The starting design is an 80-residue helical minibinder set against C-type lectin-like 29 from the American lobster, Homarus americanus.

Target sequence: MNTLYDTCCQATRTGIKISPPDCEPPFQLIHGSCLFVNNVDTGSWEEMRDICILFGGDLAKIDSADLLDDLIRFIEDNNLNNVHYWIGATDTDHENYWKWTDLTPVTLGARFWAVICPGHNLKPHRDNAAVNCALMDAGYYYMFSDYYCDGHSASLPVGMICQM

Starting binder: MSEEFRRELREAIVYLEGRIRRTRRAAEESSGDRRELAEWQAEPLEELLELTKRVLSEGIDVDPEPFEPLFRVARRNLRR

Binder helix 2 lies across a largely nonpolar surface that includes target P25, P26, F36, F55 and F74. Helix 1 reaches the target loop bearing V40 and D41, while helix 3 follows the target helix bearing E47, D50 and L54. All structures and outcomes here are computed predictions, and none has been confirmed by experiment. Each candidate carries binder mutations made on the baseline, the best design so far.

What happens when R22M and R72E are made together?

Prediction: The candidate ranks far lower, and the baseline stands. Binder R22 and R72 form salt bridges with target D41 and D50, respectively, whereas neither replacement holds a stable contact, and the binder shifts. Losing positive charge opposite acidic residues is a likely cause, though the two effects cannot be separated.

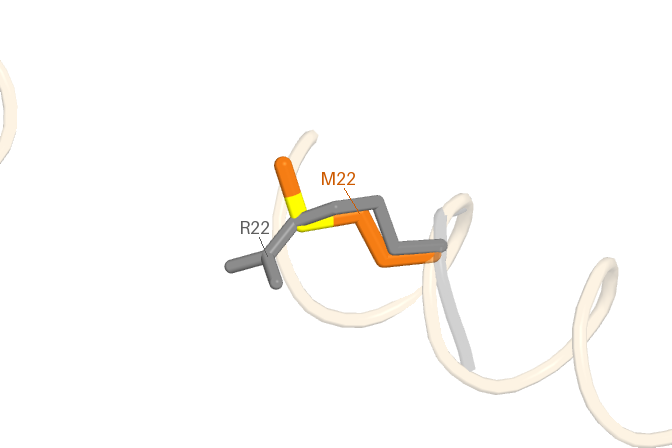
R22M with the old binder laid onto the new pose, the old side chain gray and the new orange; target residues, otherwise blue, are too distant to be drawn. These views use one predicted model apiece and draw its polar contacts as dashes; the text follows the consensus of the predictions, so the two can differ.

How does the design respond to R19A with L70D?

Prediction: The pair is predicted to be strongly deleterious and is dropped. In the baseline, R19 forms a salt bridge with target D41, and L70 rests against target L4 and L54. The candidate cannot be placed reliably, so its contacts are unknown, but an aspartate among leucines is plausibly costly.

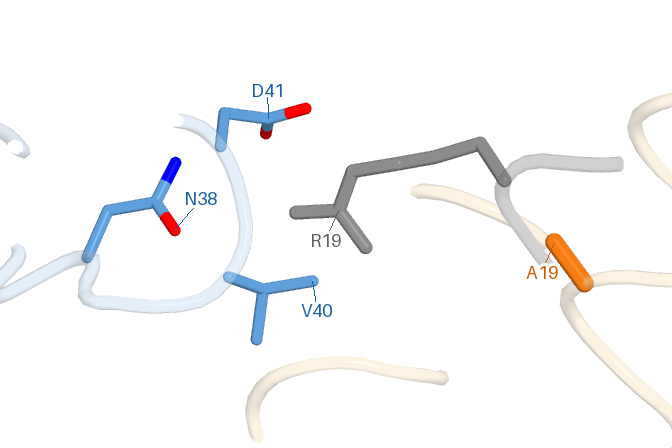
R19A laid onto the earlier design's pose, with target N38, V40 and D41.

What does P44A do on its own?

Prediction: Predicted affinity decreases sharply, so proline stays. Binder P44, in helix 2, nestles among target Y5, P25, P26 and F55, and its backbone hydrogen-bonds to that tyrosine. With alanine, no dependable arrangement emerges. The proline ring may fit this cluster of rings, shape the helix, or both.

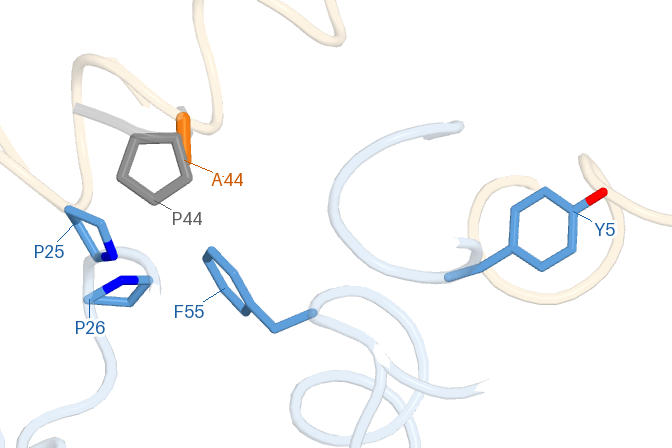
P44A with target Y5, P25, P26 and F55.

What follows from pairing L45V with R72Y?

Prediction: This candidate ranks much lower and is set aside. Binder V45 still meets target F55, as leucine does, but Y72 only grazes target D50 and cannot form the salt bridge. Binder P69 also loses target L54. Either the missing charge or valine's shorter reach could be responsible.

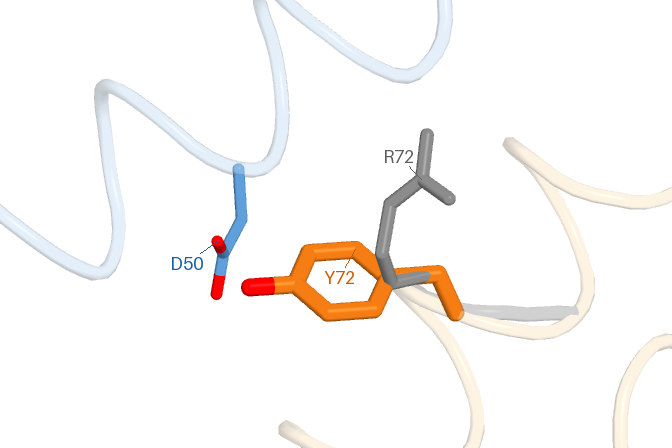
R72Y beside target D50, with the old binder laid onto the new pose.

What is the effect of D33S?

Prediction: Predicted affinity increases, and S33 enters the baseline. The aspartate in helix 2 has no lasting contact, and serine only brushes target N78, so contacts explain little. Removing a negative charge near an acidic target may help.

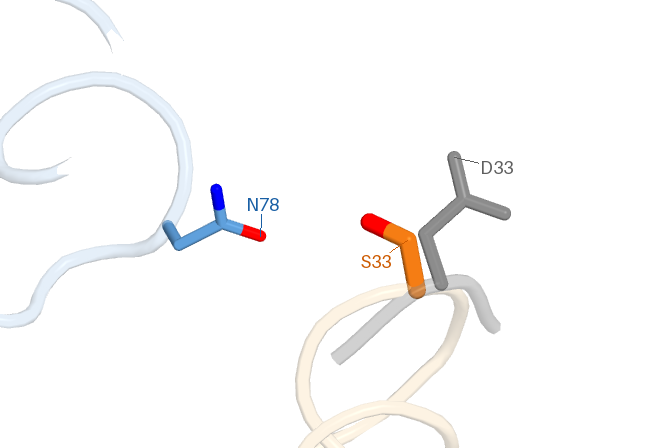
D33S beside target N78.

How do R19K, R34M and P69L fare together?

Prediction: They rank far lower and are discarded. In the baseline, R19 engages target N38 and D41, R34 lies against target N79, and P69 meets target L54. The candidate's placement is too uncertain to read, and with every helix altered, no single mutation can be blamed.

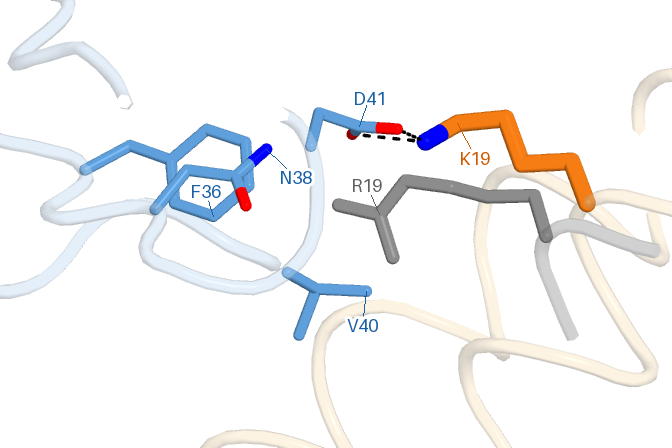
R19K with target F36, N38, V40 and D41.

What comes of combining Y15F, W40A and Q41F?

Prediction: Predicted affinity decreases greatly, leaving the baseline as it is. Binder F15 lacks the hydroxyl that bonds to target D41. Where W40 spreads over target E24, P25, P26 and Q28, alanine reaches only P26. Binder F41 gains neighbours including target I51 and F55, but loses glutamine's hydrogen bond to the target V37 backbone. The binder moves, and the new packing apparently fails to compensate.

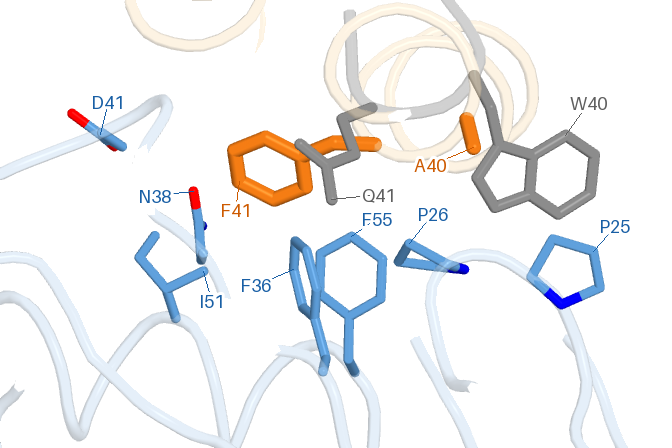
Q41F and W40A with target residues including P25, P26, F36, I51 and F55.

What if R34L, L45K and V73A are introduced?

Prediction: The set is predicted to be highly deleterious and is not kept. Binder L34 gives up arginine's contact with target N79, and A73 retains target D50 but loses I51. Binder K45 stays on target F55 and bridges to target D41, while R19 and R22 lose that aspartate as the binder repositions. A new salt bridge can therefore come at the expense of existing contacts.

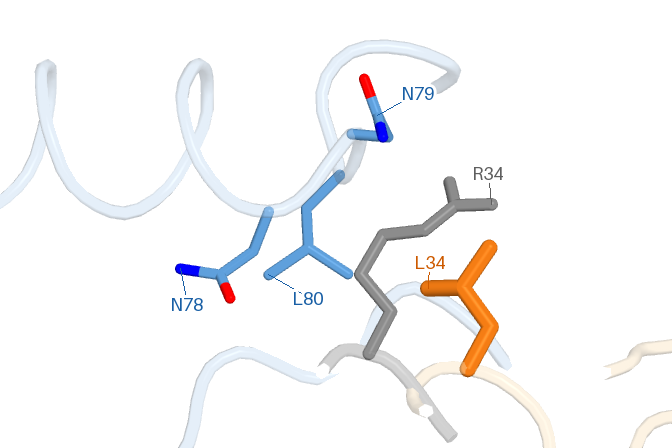
R34L with target N78, N79 and L80.

How does L37M compare with the baseline?

Prediction: It ranks far lower, and leucine is retained. Both side chains touch target F74 and N78, but methionine exchanges target Q28 for L80. The hydrogen bonds from binder R19 to target N38 and from binder Q41 to target V37 also disappear. Branched leucine may seat helix 2 better than flexible methionine.

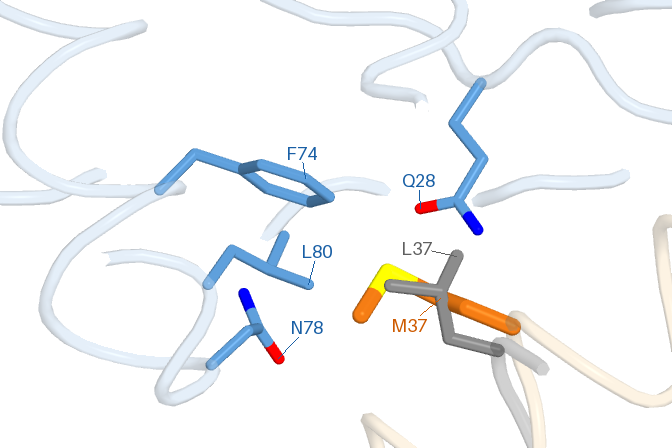
L37M with target Q28, F74, N78 and L80.

What does R19L do alone?

Prediction: It is predicted to be neutral, and the baseline keeps arginine. Leucine still lies against target D41, without the salt bridge or the hydrogen bond to target N38. Those polar contacts therefore look dispensable, which suggests that the accompanying mutations mattered in the candidates carrying R19A and R19K.

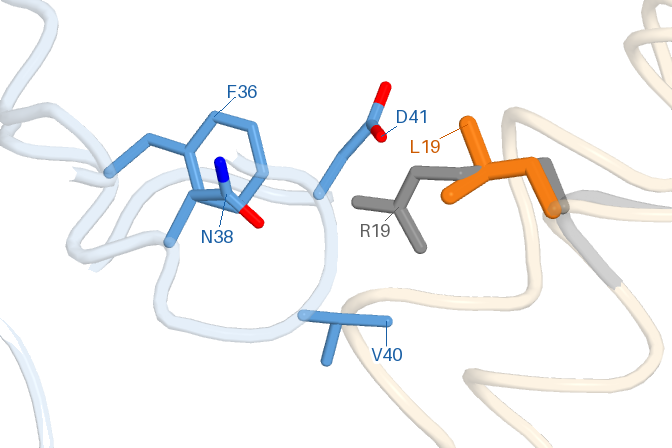
R19L with target F36, N38, V40 and D41.

Where do Q41D, L45A and L70M leave the design?

Prediction: Predicted affinity decreases steeply, and none is adopted. Binder D41 loses glutamine's bond to the target V37 backbone and only skims target P26 and F36, while A45 hardly reaches target F55. Binder M70 preserves contact with target L54. Shortening the helix 2 side chains probably leaves the aromatic patch poorly covered, with an unwelcome charge nearby.

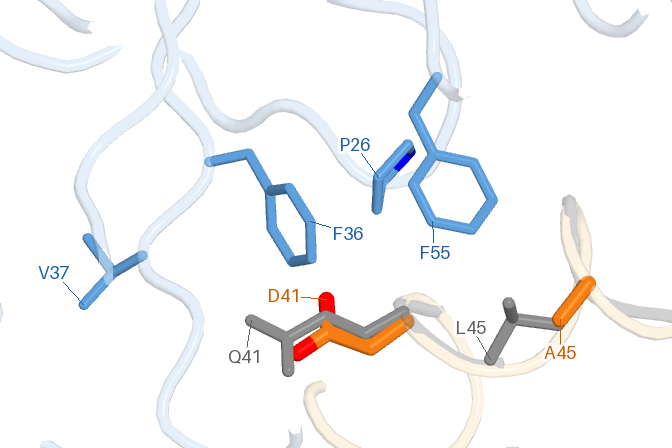
Q41D and L45A with target P26, F36, V37 and F55, the old binder laid onto the new pose.

What results from W40L, L48M and P69V?

Prediction: The candidate ranks higher, and all three join the baseline. Binder L40 keeps target P25 and P26 but loses tryptophan's other contacts, including its bond to the target F27 backbone. Binder M48 and V69 both keep target L54 and add target F55 and I53, respectively. Meanwhile, binder Q41 gains target V40 and loses its bond to target V37. Broader nonpolar coverage of the target helix may outweigh the losses, though no mutation is tested alone.

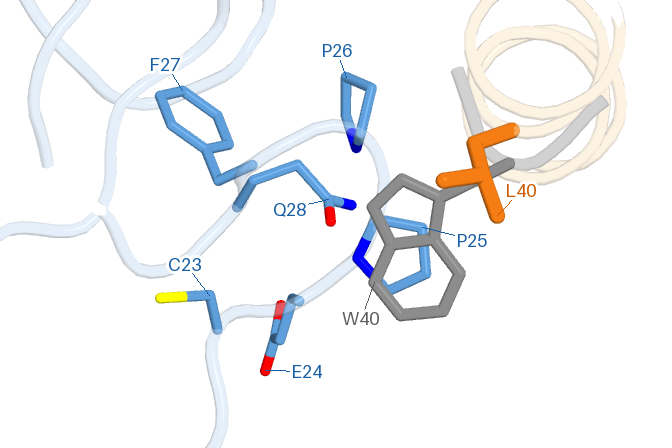
W40L with the target stretch from C23 to Q28.

How does A26L with Q41H turn out?

Prediction: The pair ranks much lower and is left behind. Binder L26, like alanine, makes only glancing contact with target V40. Binder H41 keeps target F36 but loses glutamine's contact with target V40, while P44 gains target P26. These modest changes do not readily explain so large a drop.

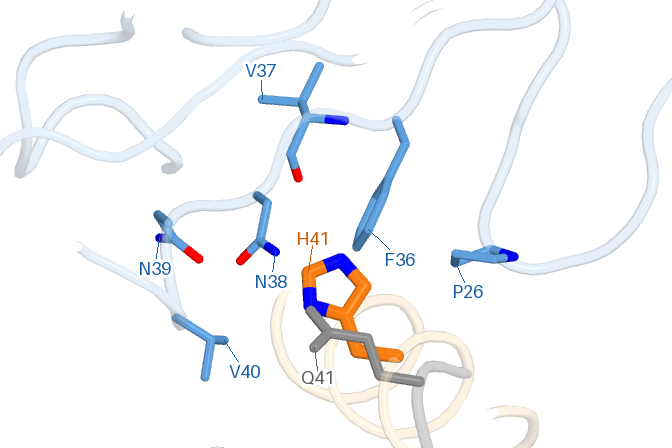
Q41H with target P26 and F36 through V40, the old binder laid onto the new pose.

What is the outcome of R34E, L45F and L70F?

Prediction: Predicted affinity decreases, so the baseline holds. Binder E34 still hydrogen-bonds to target N79, and F45 and F70 meet the same partners as the leucines, target F55 and L54. Binder S33 loses a hydrogen bond that it makes to target N78 in the baseline, but R19 and Q41 regain theirs to target N38 and V37. The contacts give no clear cause, although added bulk or negative charge could contribute.

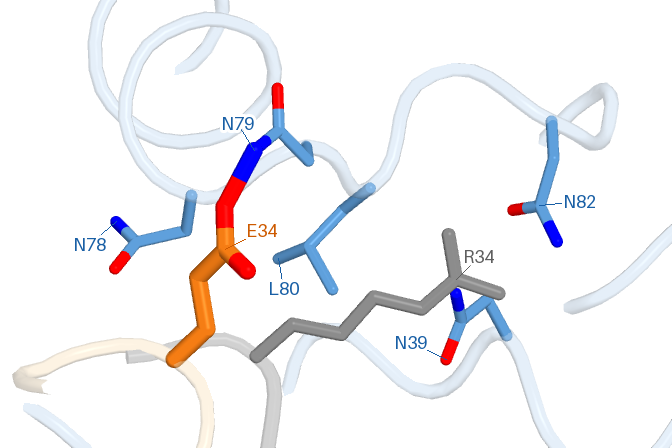
R34E with target N39, N78, N79, L80 and N82.

What changes with R19Y and A26M?

Prediction: Predicted affinity is about the same, and neither is carried forward. Binder Y19 trades the salt bridge to target D41 for a hydrogen bond to target N38 and contact with target F55. Binder M26 settles against target N39 and V40, beyond alanine's light touch. Extra contact from helix 1 brings no evident net gain here.

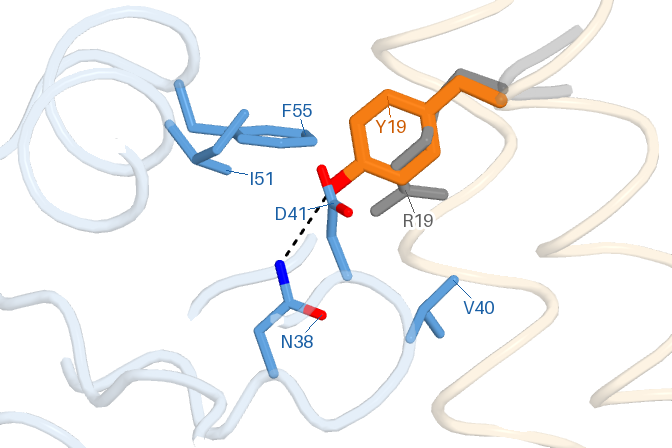
R19Y with target N38, V40, D41, I51 and F55.

How does R19Q with Q41H turn out?

Prediction: The pair is predicted to be beneficial and becomes the baseline. Binder Q19 replaces the salt bridge to target D41 with a hydrogen bond, and R22 gains a bond to the target V40 backbone. Binder H41 keeps target F36 and V40 and adds F55, plausibly a good setting for a flat ring. Since Q41H ranks much lower alongside A26L, its value may depend on the residues in helix 1.

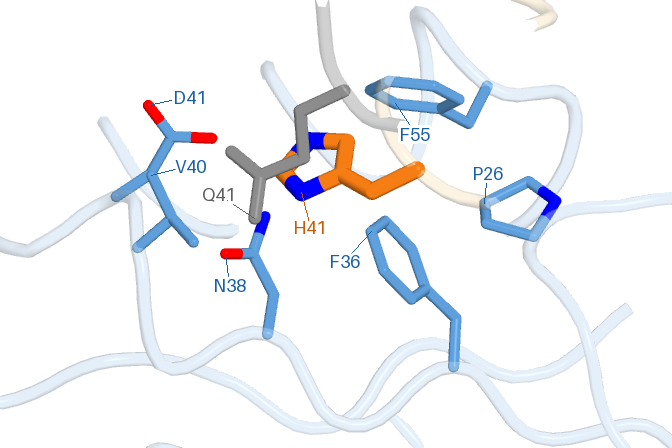
Q41H with target P26, F36, N38, V40, D41 and F55.

What do H41V and R72H do together?

Prediction: They rank far lower and are not retained. Binder V41 keeps target F36 and F55 but loses V40, and H72 has no persistent contact in place of the salt bridge to target D50. The binder shifts, and R22 releases target V40 and D41. Histidine is shorter than arginine and mostly uncharged, which may weaken the anchoring of helix 3, though valine could share the blame.

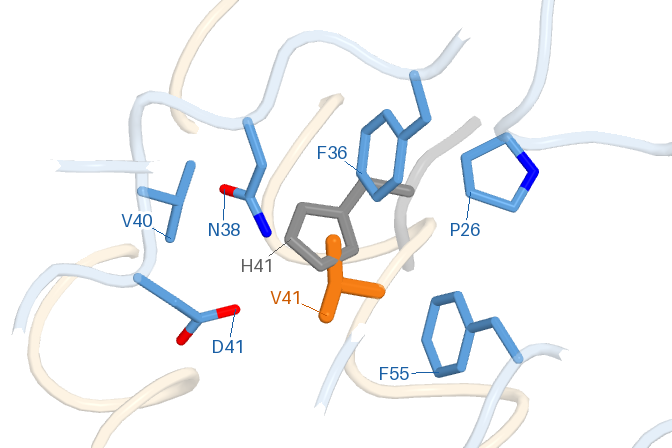
H41V with target P26, F36, N38, V40, D41 and F55.

The best design overall carries R19Q, D33S, W40L, Q41H, L48M and P69V. It ranks far higher than the start, and its interface is predicted with confidence.

Final binder: MSEEFRRELREAIVYLEGQIRRTRRAAEESSGSRRELAELHAEPLEEMLELTKRVLSEGIDVDPEPFEVLFRVARRNLRR

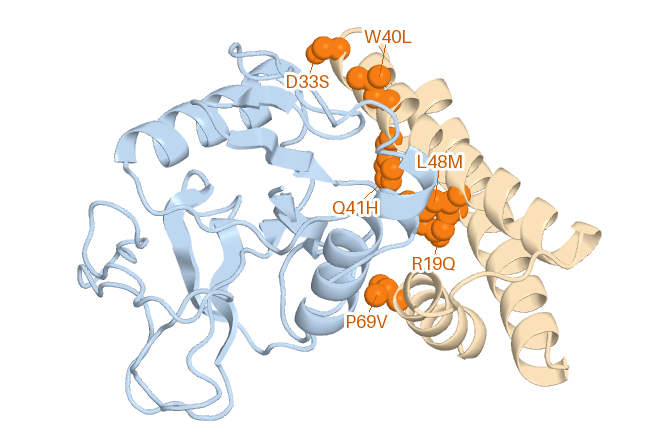
The final complex, with the target pale blue, the binder pale orange and side chains that differ from the start as orange spheres.

For this target, the predictions favor a closely fitted, mostly nonpolar helix 2. Binder L37 sits against target Q28, F74 and N78, and binder P44 against target P25, P26 and F55. These have the clearest support, since a single substitution at either ranks far lower. Leucine also appears preferable at binder position 45, opposite target F55, although its replacements all come with other mutations. Binder L40, M48 and V69 are favored as a group, with the last two joining L70 over the target's I53 to F55 patch.

Around this core, the predictions favor arginines facing acidic residues: binder R22 opposite target D41, and R72 opposite target D50. Every candidate lacking either ranks far lower, always with a second mutation present. Binder R76 bridges to target E46 and D50 but is untested. Binder position 19 needs no charge, and glutamine there pairs well with histidine at 41, while position 33 prefers serine to aspartate. The predictions discourage combinations that put acidic side chains on the binding face or shorten those covering target F36 and F55.